The target is peptide deformylase from an Acidobacteriota bacterium.

Target sequence: MPIKEILLLGNQQLWQPSAAIADIHSQATQALVTDLADTLADFRLRNGFGRAIAAPQIGALQKMIFVNLRDGSDPFALINPHIVNASDELFELWDDCFSLPNLMVRVRRHVSIDVRFADQFGKTRELTATDDLSELLQHEIDHLSGILATDRAIDARSLALRSEAMKNQGTTRFRF

Starting nanobody, numbered sequentially along its chain: EVQLVESGGGLVQAGGSLRLSCVASGIIIGDRAMAWYRQPPGNERDWVATISKNLRMYADSVKGRFTVSRDNAKNTLYLQMNSLEPEDTATYYCWDYESKIWGQGTLVTVSS

Folding the sequences together gives this model.
Amino acid sequence: MPIKEILLLGNQQLWQPSAAIADIHSQATQALVTDLADTLADFRLRNGFGRAIAAPQIGALQKMIFVNLRDGSDPFALINPHIVNASDELFELWDDCFSLPNLMVRVRRHVSIDVRFADQFGKTRELTATDDLSELLQHEIDHLSGILATDRAIDARSLALRSEAMKNQGTTRFRF
Amino acid sequence: EVQLVESGGGLVQAGGSLRLSCVASGIIIGDRAMAWYRQPPGNERDWVATISKNLRMYADSVKGRFTVSRDNAKNTLYLQMNSLEPEDTATYYCWDYESKIWGQGTLVTVSS
Repeated sequence: MPIKEILLLGNQQLWQPSAAIADIHSQATQALVTDLADTLADFRLRNGFGRAIAAPQIGALQKMIFVNLRDGSDPFALINPHIVNASDELFELWDDCFSLPNLMVRVRRHVSIDVRFADQFGKTRELTATDDLSELLQHEIDHLSGILATDRAIDARSLALRSEAMKNQGTTRFRF
Repeated sequence: EVQLVESGGGLVQAGGSLRLSCVASGIIIGDRAMAWYRQPPGNERDWVATISKNLRMYADSVKGRFTVSRDNAKNTLYLQMNSLEPEDTATYYCWDYESKIWGQGTLVTVSS
């Protein structure tokens, strides 16, 4: 099957909420798993980075994320994911997105989250993610609610092109 | 040669606790992706938990009761098992994703 187009900032579908997936074993749901896996792999091959993708980014308004950490462990889908706990500790960082080419956004994220979800085999799982993985998953789960990194900008001056943002790469931990 | 040696299994009553250990040699476990699996009698190996640098992930059947952790100074992976149930009876195996090596297993028996 052809690689799916990644929707870019300005496409209104990126701001739409996604629907929960009722039948994980359906042909349509399993095809979506494959589409996300293939699109993520192609993006990484072409660009040299990328560990996750959300279904809305390829025009599928369904609650699915696909993750490949590239640390030897198996890639997996997160279906109907939701955050069940989040740390009081936050950090600020420059966030990027496949849908925001060359744009970075300064955002605040929880240092740690717990996420409950079903995998592509219909098995319920729960994970704890910290640091950069915590940021990654908060970013992807936001896509399922039609929320982009630009919607999380700390203020109006929190947008930068990648080359400028990279000059000031620091993280600041704090608690609200 | 990579070796993983599990220990800490035994007989325990329902509601009890055990801590399993998996000592690695021939590798430094560091931030590696590693997992615990279990094989109930007469059944296939089932995934229990995974740990990697910033990730700890659990099967639903053990979430809230089991905790995966590691101590890099001792090159050891742990599985703390609390509130044990008879359904947790199995041989528990340590797995290293990169080397694709299993340990030999440690038997846990949970009695009513």

Every structure and binding outcome here is a computed prediction, and none has been measured in an assay.

What happens to the starting nanobody with Tyr58→Gly/Tyr97→Ile, in CDR2 and CDR3 respectively?

Prediction: The candidate comes out far behind. In the starting design, Tyr58 forms a backbone hydrogen bond with target Glu126, and Tyr97 rests against target Gly72 and Ser73. The candidate cannot be placed reliably on the target. Glycine may loosen the backbone, and isoleucine lacks tyrosine's flat ring, but their effects cannot be separated here.

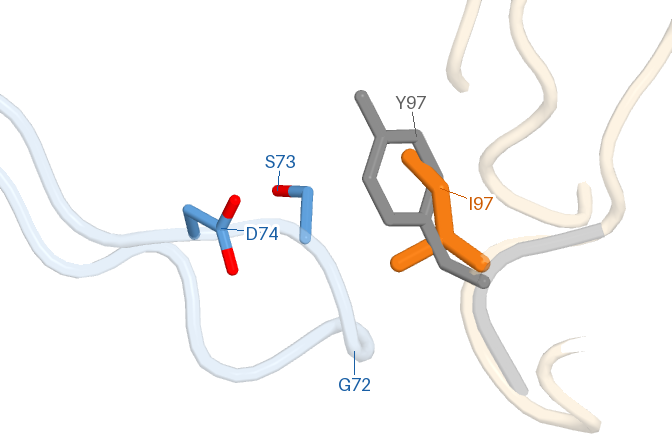
Tyr97→Ile laid onto the earlier pose, with the old side chain gray, the new one orange, and target Gly72, Ser73 and Asp74 blue. Here and below, any dashes link polar atoms that lie close in one sampled model; only those that persist from model to model count as bonds in the text.

How does the starting design respond to Arg56→Ser/Ala59→Tyr, both in CDR2?

Prediction: The pair is favored by the calculation and becomes the current lead. Serine keeps the backbone hydrogen bond that arginine made with target Thr128. Where Ala59 only grazed target Thr124, Tyr59 lies against target Lys123, whose long carbon chain suits an aromatic ring. That added packing is a plausible explanation, though serine may also contribute.

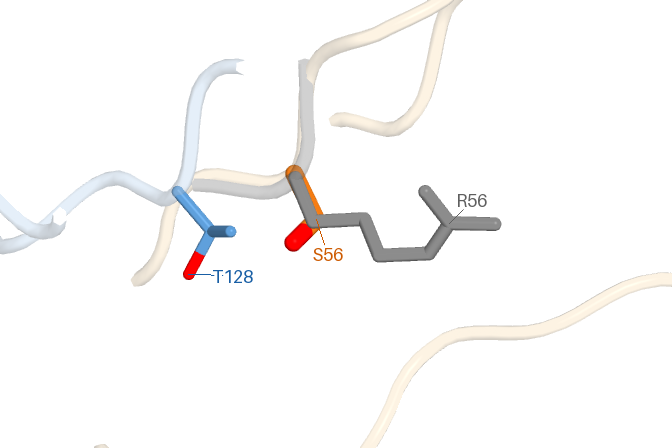
Arg56→Ser beside target Thr128.

With Ser56 and Tyr59 carried forward, what does Asn54→Leu do in CDR2?

Prediction: It brings a large predicted loss. Asn54 pairs its backbone with target Thr130, makes further hydrogen bonds to target Thr130 and Asp132, and touches target Leu133. Leucine yields no dependable model of the complex. It is similar in size but has no polar group, which suggests that this site needs hydrogen bonding from the side chain.

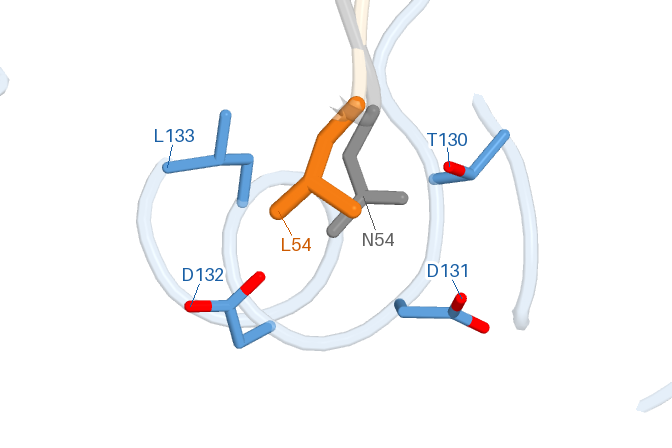
Asn54→Leu overlaid on the earlier pose, near target Thr130, Asp132 and Leu133.

How does Tyr97→Phe in CDR3 compare with the current lead?

Prediction: It is far inferior by the score. Tyr97 covers the target loop at Gly72 and Ser73, whereas the phenylalanine candidate has no convincing placement. Only a hydroxyl is removed, so that group appears important. The modelled contacts show no hydrogen bond from it to the target, leaving its role unexplained.

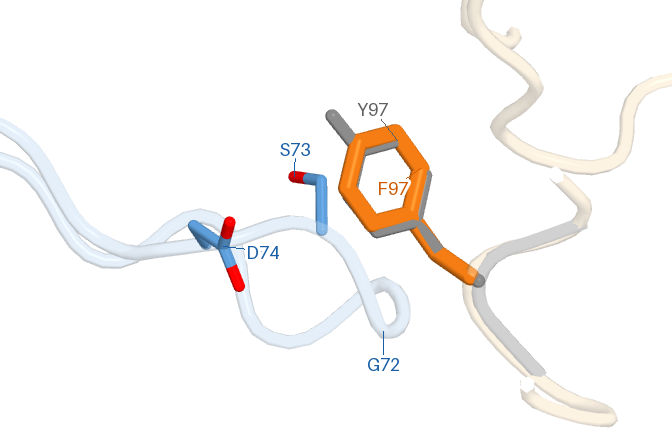
Tyr97→Phe superimposed on the earlier pose, beside target Gly72, Ser73 and Asp74.

What follows from Tyr58→Trp in CDR2?

Prediction: This is a predicted gain, and the candidate becomes the current lead. Tryptophan preserves the backbone hydrogen bond with target Glu126 and adds packing against Glu126 and Leu127 on that target strand. Its larger ring probably covers surface that tyrosine leaves open. Nearby, the binder's Leu55 shifts its contact from target Leu127 to target Leu133.

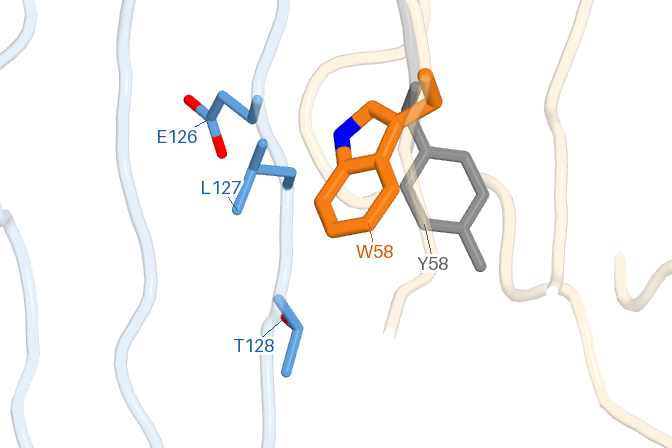
Tyr58→Trp alongside target Glu126, Leu127 and Thr128.

With Trp58 now included, how does Ser52→Thr/Tyr97→Asp, spanning CDR2 and CDR3, fare?

Prediction: The calculation strongly disfavors it. Ser52 only brushes target Leu69 and Asp71, while threonine contacts Asp71 and hydrogen-bonds to it. At position 97, aspartate retains the contact with target Gly72 but loses Ser73. Given the phenylalanine result, removing tyrosine is the likelier cause, although threonine is not tested alone.

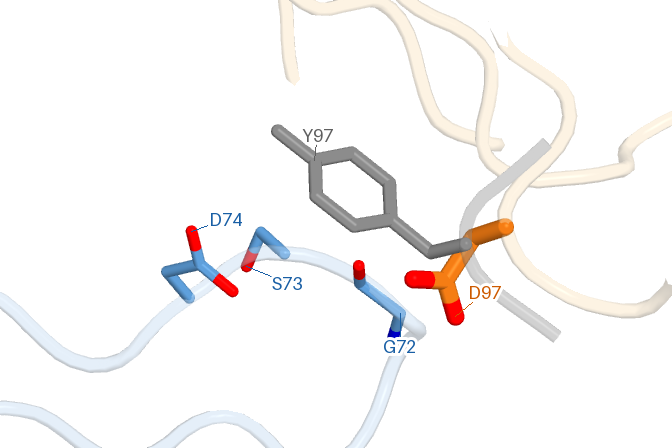
Tyr97→Asp next to target Gly72, Ser73 and Asp74.

Where does Asn54→His in CDR2 leave the design?

Prediction: It comes out behind the current lead. Histidine keeps asparagine's hydrogen bonding with target Thr130 and its contact with target Leu133. However, it loses the hydrogen bond to target Asp132 and leans on target Asp131 instead of Thr130. Preserving part of the polar network may be why it costs less than leucine.

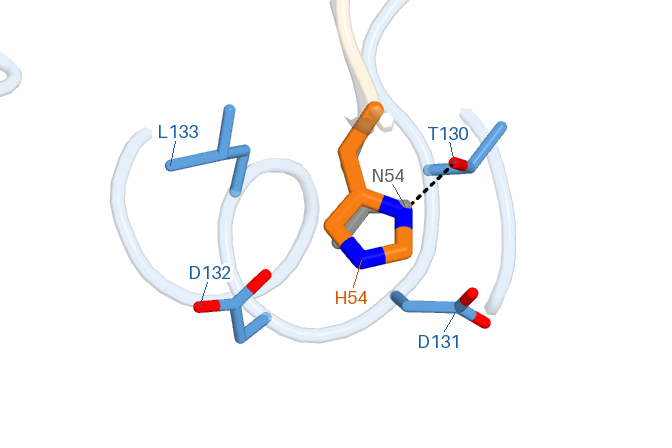
Asn54→His among target Thr130, Asp131, Asp132 and Leu133.

What is the effect of Met57→Leu/Tyr59→Leu within CDR2?

Prediction: The result is a large predicted loss. Met57 sits against target Phe76, Phe117, Arg125 and Leu127, and the shorter leucine no longer reaches Phe76. Tyr59, which in the current lead lies on target Lys123 and Arg125, gives way to a side chain that merely skims target Thr124. Either loss of packing could be responsible.

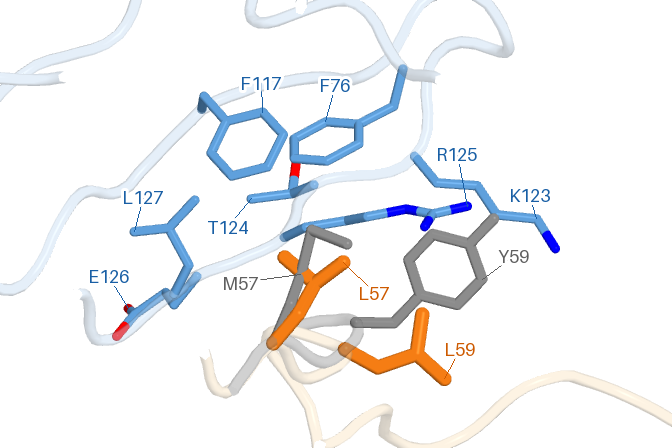
Met57→Leu/Tyr59→Leu with target Phe76, Phe117, Lys123, Arg125 and Leu127.

Does Ser52→Lys in CDR2 help or hurt?

Prediction: The candidate falls far behind. Serine makes only glancing contact with target Leu69 and Asp71, and with lysine no trustworthy arrangement emerges. A positive charge might seem a good partner for that aspartate, but the long side chain may lack room to use it.

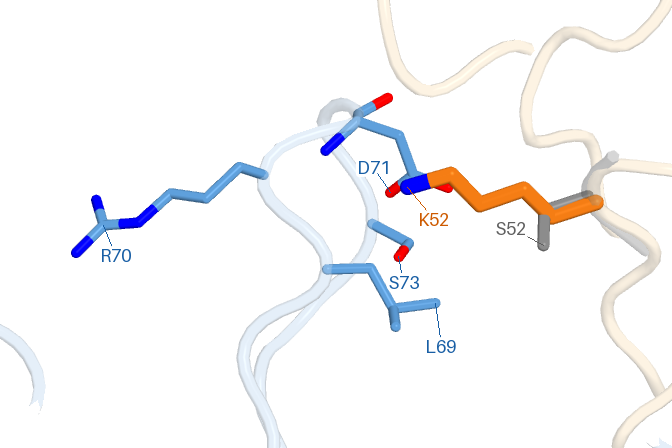
Ser52→Lys laid onto the earlier pose, near target Leu69, Arg70 and Asp71.

How does the CDR2 pair Ser52→Ala/Leu55→Arg turn out?

Prediction: By the score, it is much inferior. Alanine, like serine, hardly meets target Asp71. Arg55 keeps leucine's contact with target Leu133 and adds packing on Leu69, a salt bridge with Asp71 and a hydrogen bond to Ser73, all in a target loop. Meanwhile, binder Asn54 loses its packing on target Leu133, and binder Trp58 on target Leu127. Fitting a charge among nonpolar residues may cost more than the new contacts return, though alanine could share the blame.

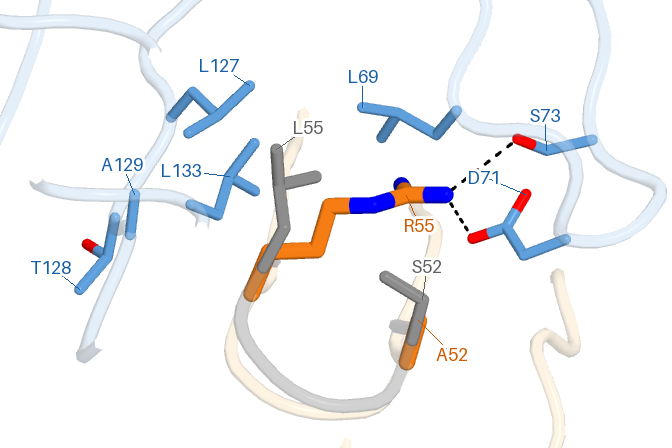
Ser52→Ala/Leu55→Arg with target Leu69, Asp71, Ser73 and Leu133.

What comes of Ala33→Glu/Tyr97→Phe, in CDR1 and CDR3?

Prediction: This candidate is heavily disfavored by the calculation. In the current lead, Ala33 sits at the fringe of target Asp71 and Ser73, and Tyr97 rests on the same loop. After the substitutions, the nanobody's position is uncertain. Glutamate might repel the aspartate, but Tyr97→Phe alone already gives a large loss, so little can be concluded about position 33.

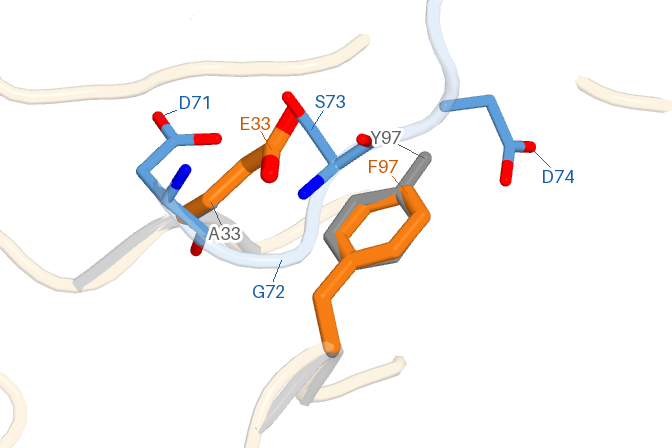
Ala33→Glu/Tyr97→Phe overlaid on the earlier pose, by target Asp71, Gly72, Ser73 and Asp74.

What about Leu55→Asp in CDR2?

Prediction: A large predicted loss follows. Leu55 nestles against Leu133 on a target helix, while the aspartate candidate finds no reliable fit. A carboxylate is costly to remove from water, and a neighboring leucine offers nothing in return. Together with the arginine candidate, this suggests that position 55 should stay hydrophobic.

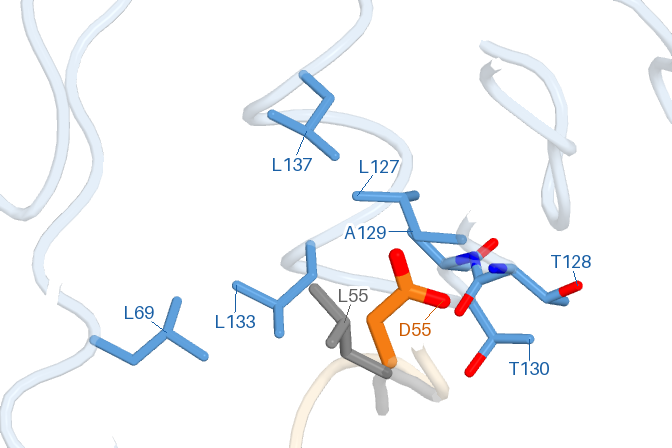
Leu55→Asp superimposed on the earlier pose, among target Leu69, Leu127, Leu133 and Leu137.

How does the calculation treat Tyr59→Lys in CDR2?

Prediction: It places the candidate far behind the current lead. Tyrosine's packing on target Lys123 and Arg125 is replaced by a faint touch on target Thr124. Lysine offers no ring to lie along those side chains, and their positive charges may repel it. Alanine and leucine also miss this packing, which points to the value of the aromatic ring.

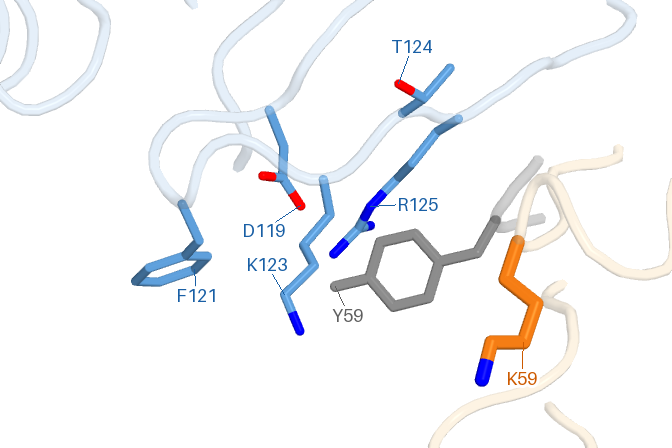
Tyr59→Lys near target Lys123, Thr124 and Arg125.

Which way does Met57→Ile in CDR2 move the design?

Prediction: The substitution is strongly disfavored. Isoleucine touches the same target residues as methionine: Phe76, Phe117, Arg125 and Leu127. The contacts therefore do not explain the loss. One possibility, consistent with the leucine candidate, is that flexible, unbranched methionine fits this patch more comfortably than a branched side chain.

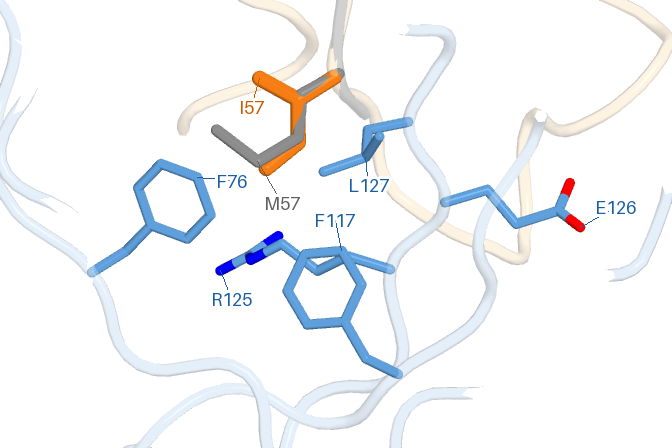
Met57→Ile against target Phe76, Phe117, Arg125 and Leu127.

What results from Gly30→Ser/Trp58→Tyr, in CDR1 and CDR2?

Prediction: The candidate is inferior by the score. Neither glycine nor serine at position 30 has a consistent target contact. Tyr58 keeps the backbone hydrogen bond with target Glu126 but gives up tryptophan's packing on target Glu126 and Leu127. This mirrors the earlier gain from tryptophan, although an indirect effect of Ser30 remains possible.

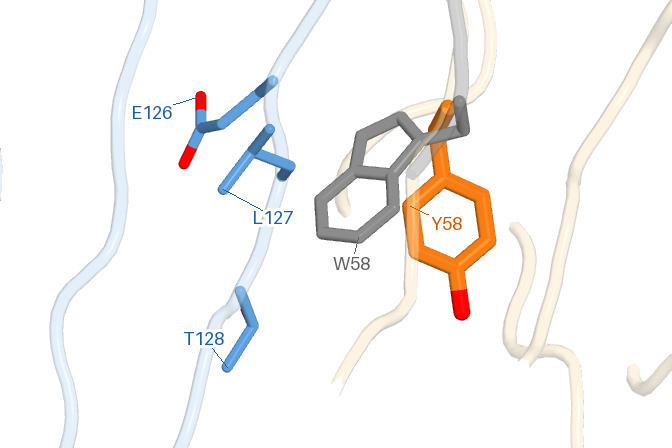
Trp58→Tyr beside target Glu126, Leu127 and Thr128.

The best design overall carries Arg56→Ser/Tyr58→Trp/Ala59→Tyr. It comes out far ahead of the starting nanobody in the prediction, and its interface is modelled with confidence.

Final sequence: EVQLVESGGGLVQAGGSLRLSCVASGIIIGDRAMAWYRQPPGNERDWVATISKNLSMWYDSVKGRFTVSRDNAKNTLYLQMNSLEPEDTATYYCWDYESKIWGQGTLVTVSS

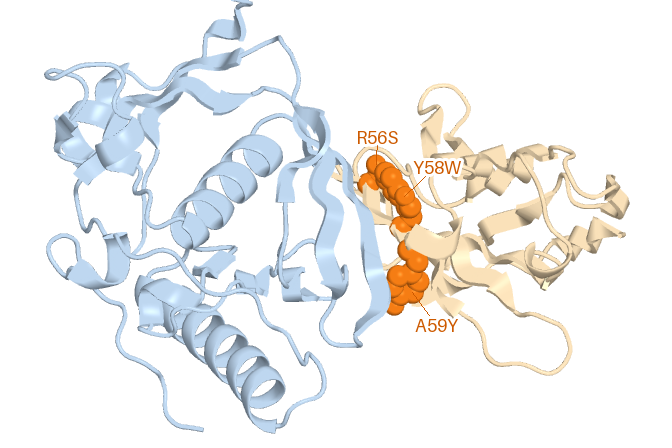
The whole final complex, with the target pale blue, the binder pale orange and the side chains that differ from the start as orange spheres.

For this target, the predictions favor a binder whose CDR2 runs alongside an exposed strand, with binder positions 54, 56, 58 and 60 making backbone hydrogen bonds to target Thr130, Thr128, Glu126 and Thr124, respectively. Along that stretch they prefer asparagine at 54 for polar contacts, hydrophobic leucine at 55, flexible methionine at 57, broad tryptophan at 58 and aromatic tyrosine at 59. A small serine suffices at 56. In CDR3, they favor tyrosine at 97, hydroxyl included, against the target loop. Framework Trp47 rests on target Arg125, and framework Asp60 forms a salt bridge with target Arg116, though neither is varied here.

The predictions argue against charge at 55, lysine at 52 or 59, branching at 57, and replacing Asn54 or Tyr97. Even conservative substitutions can bring large predicted losses, and an extra hydrogen bond or salt bridge does not ensure a gain when existing packing is disturbed.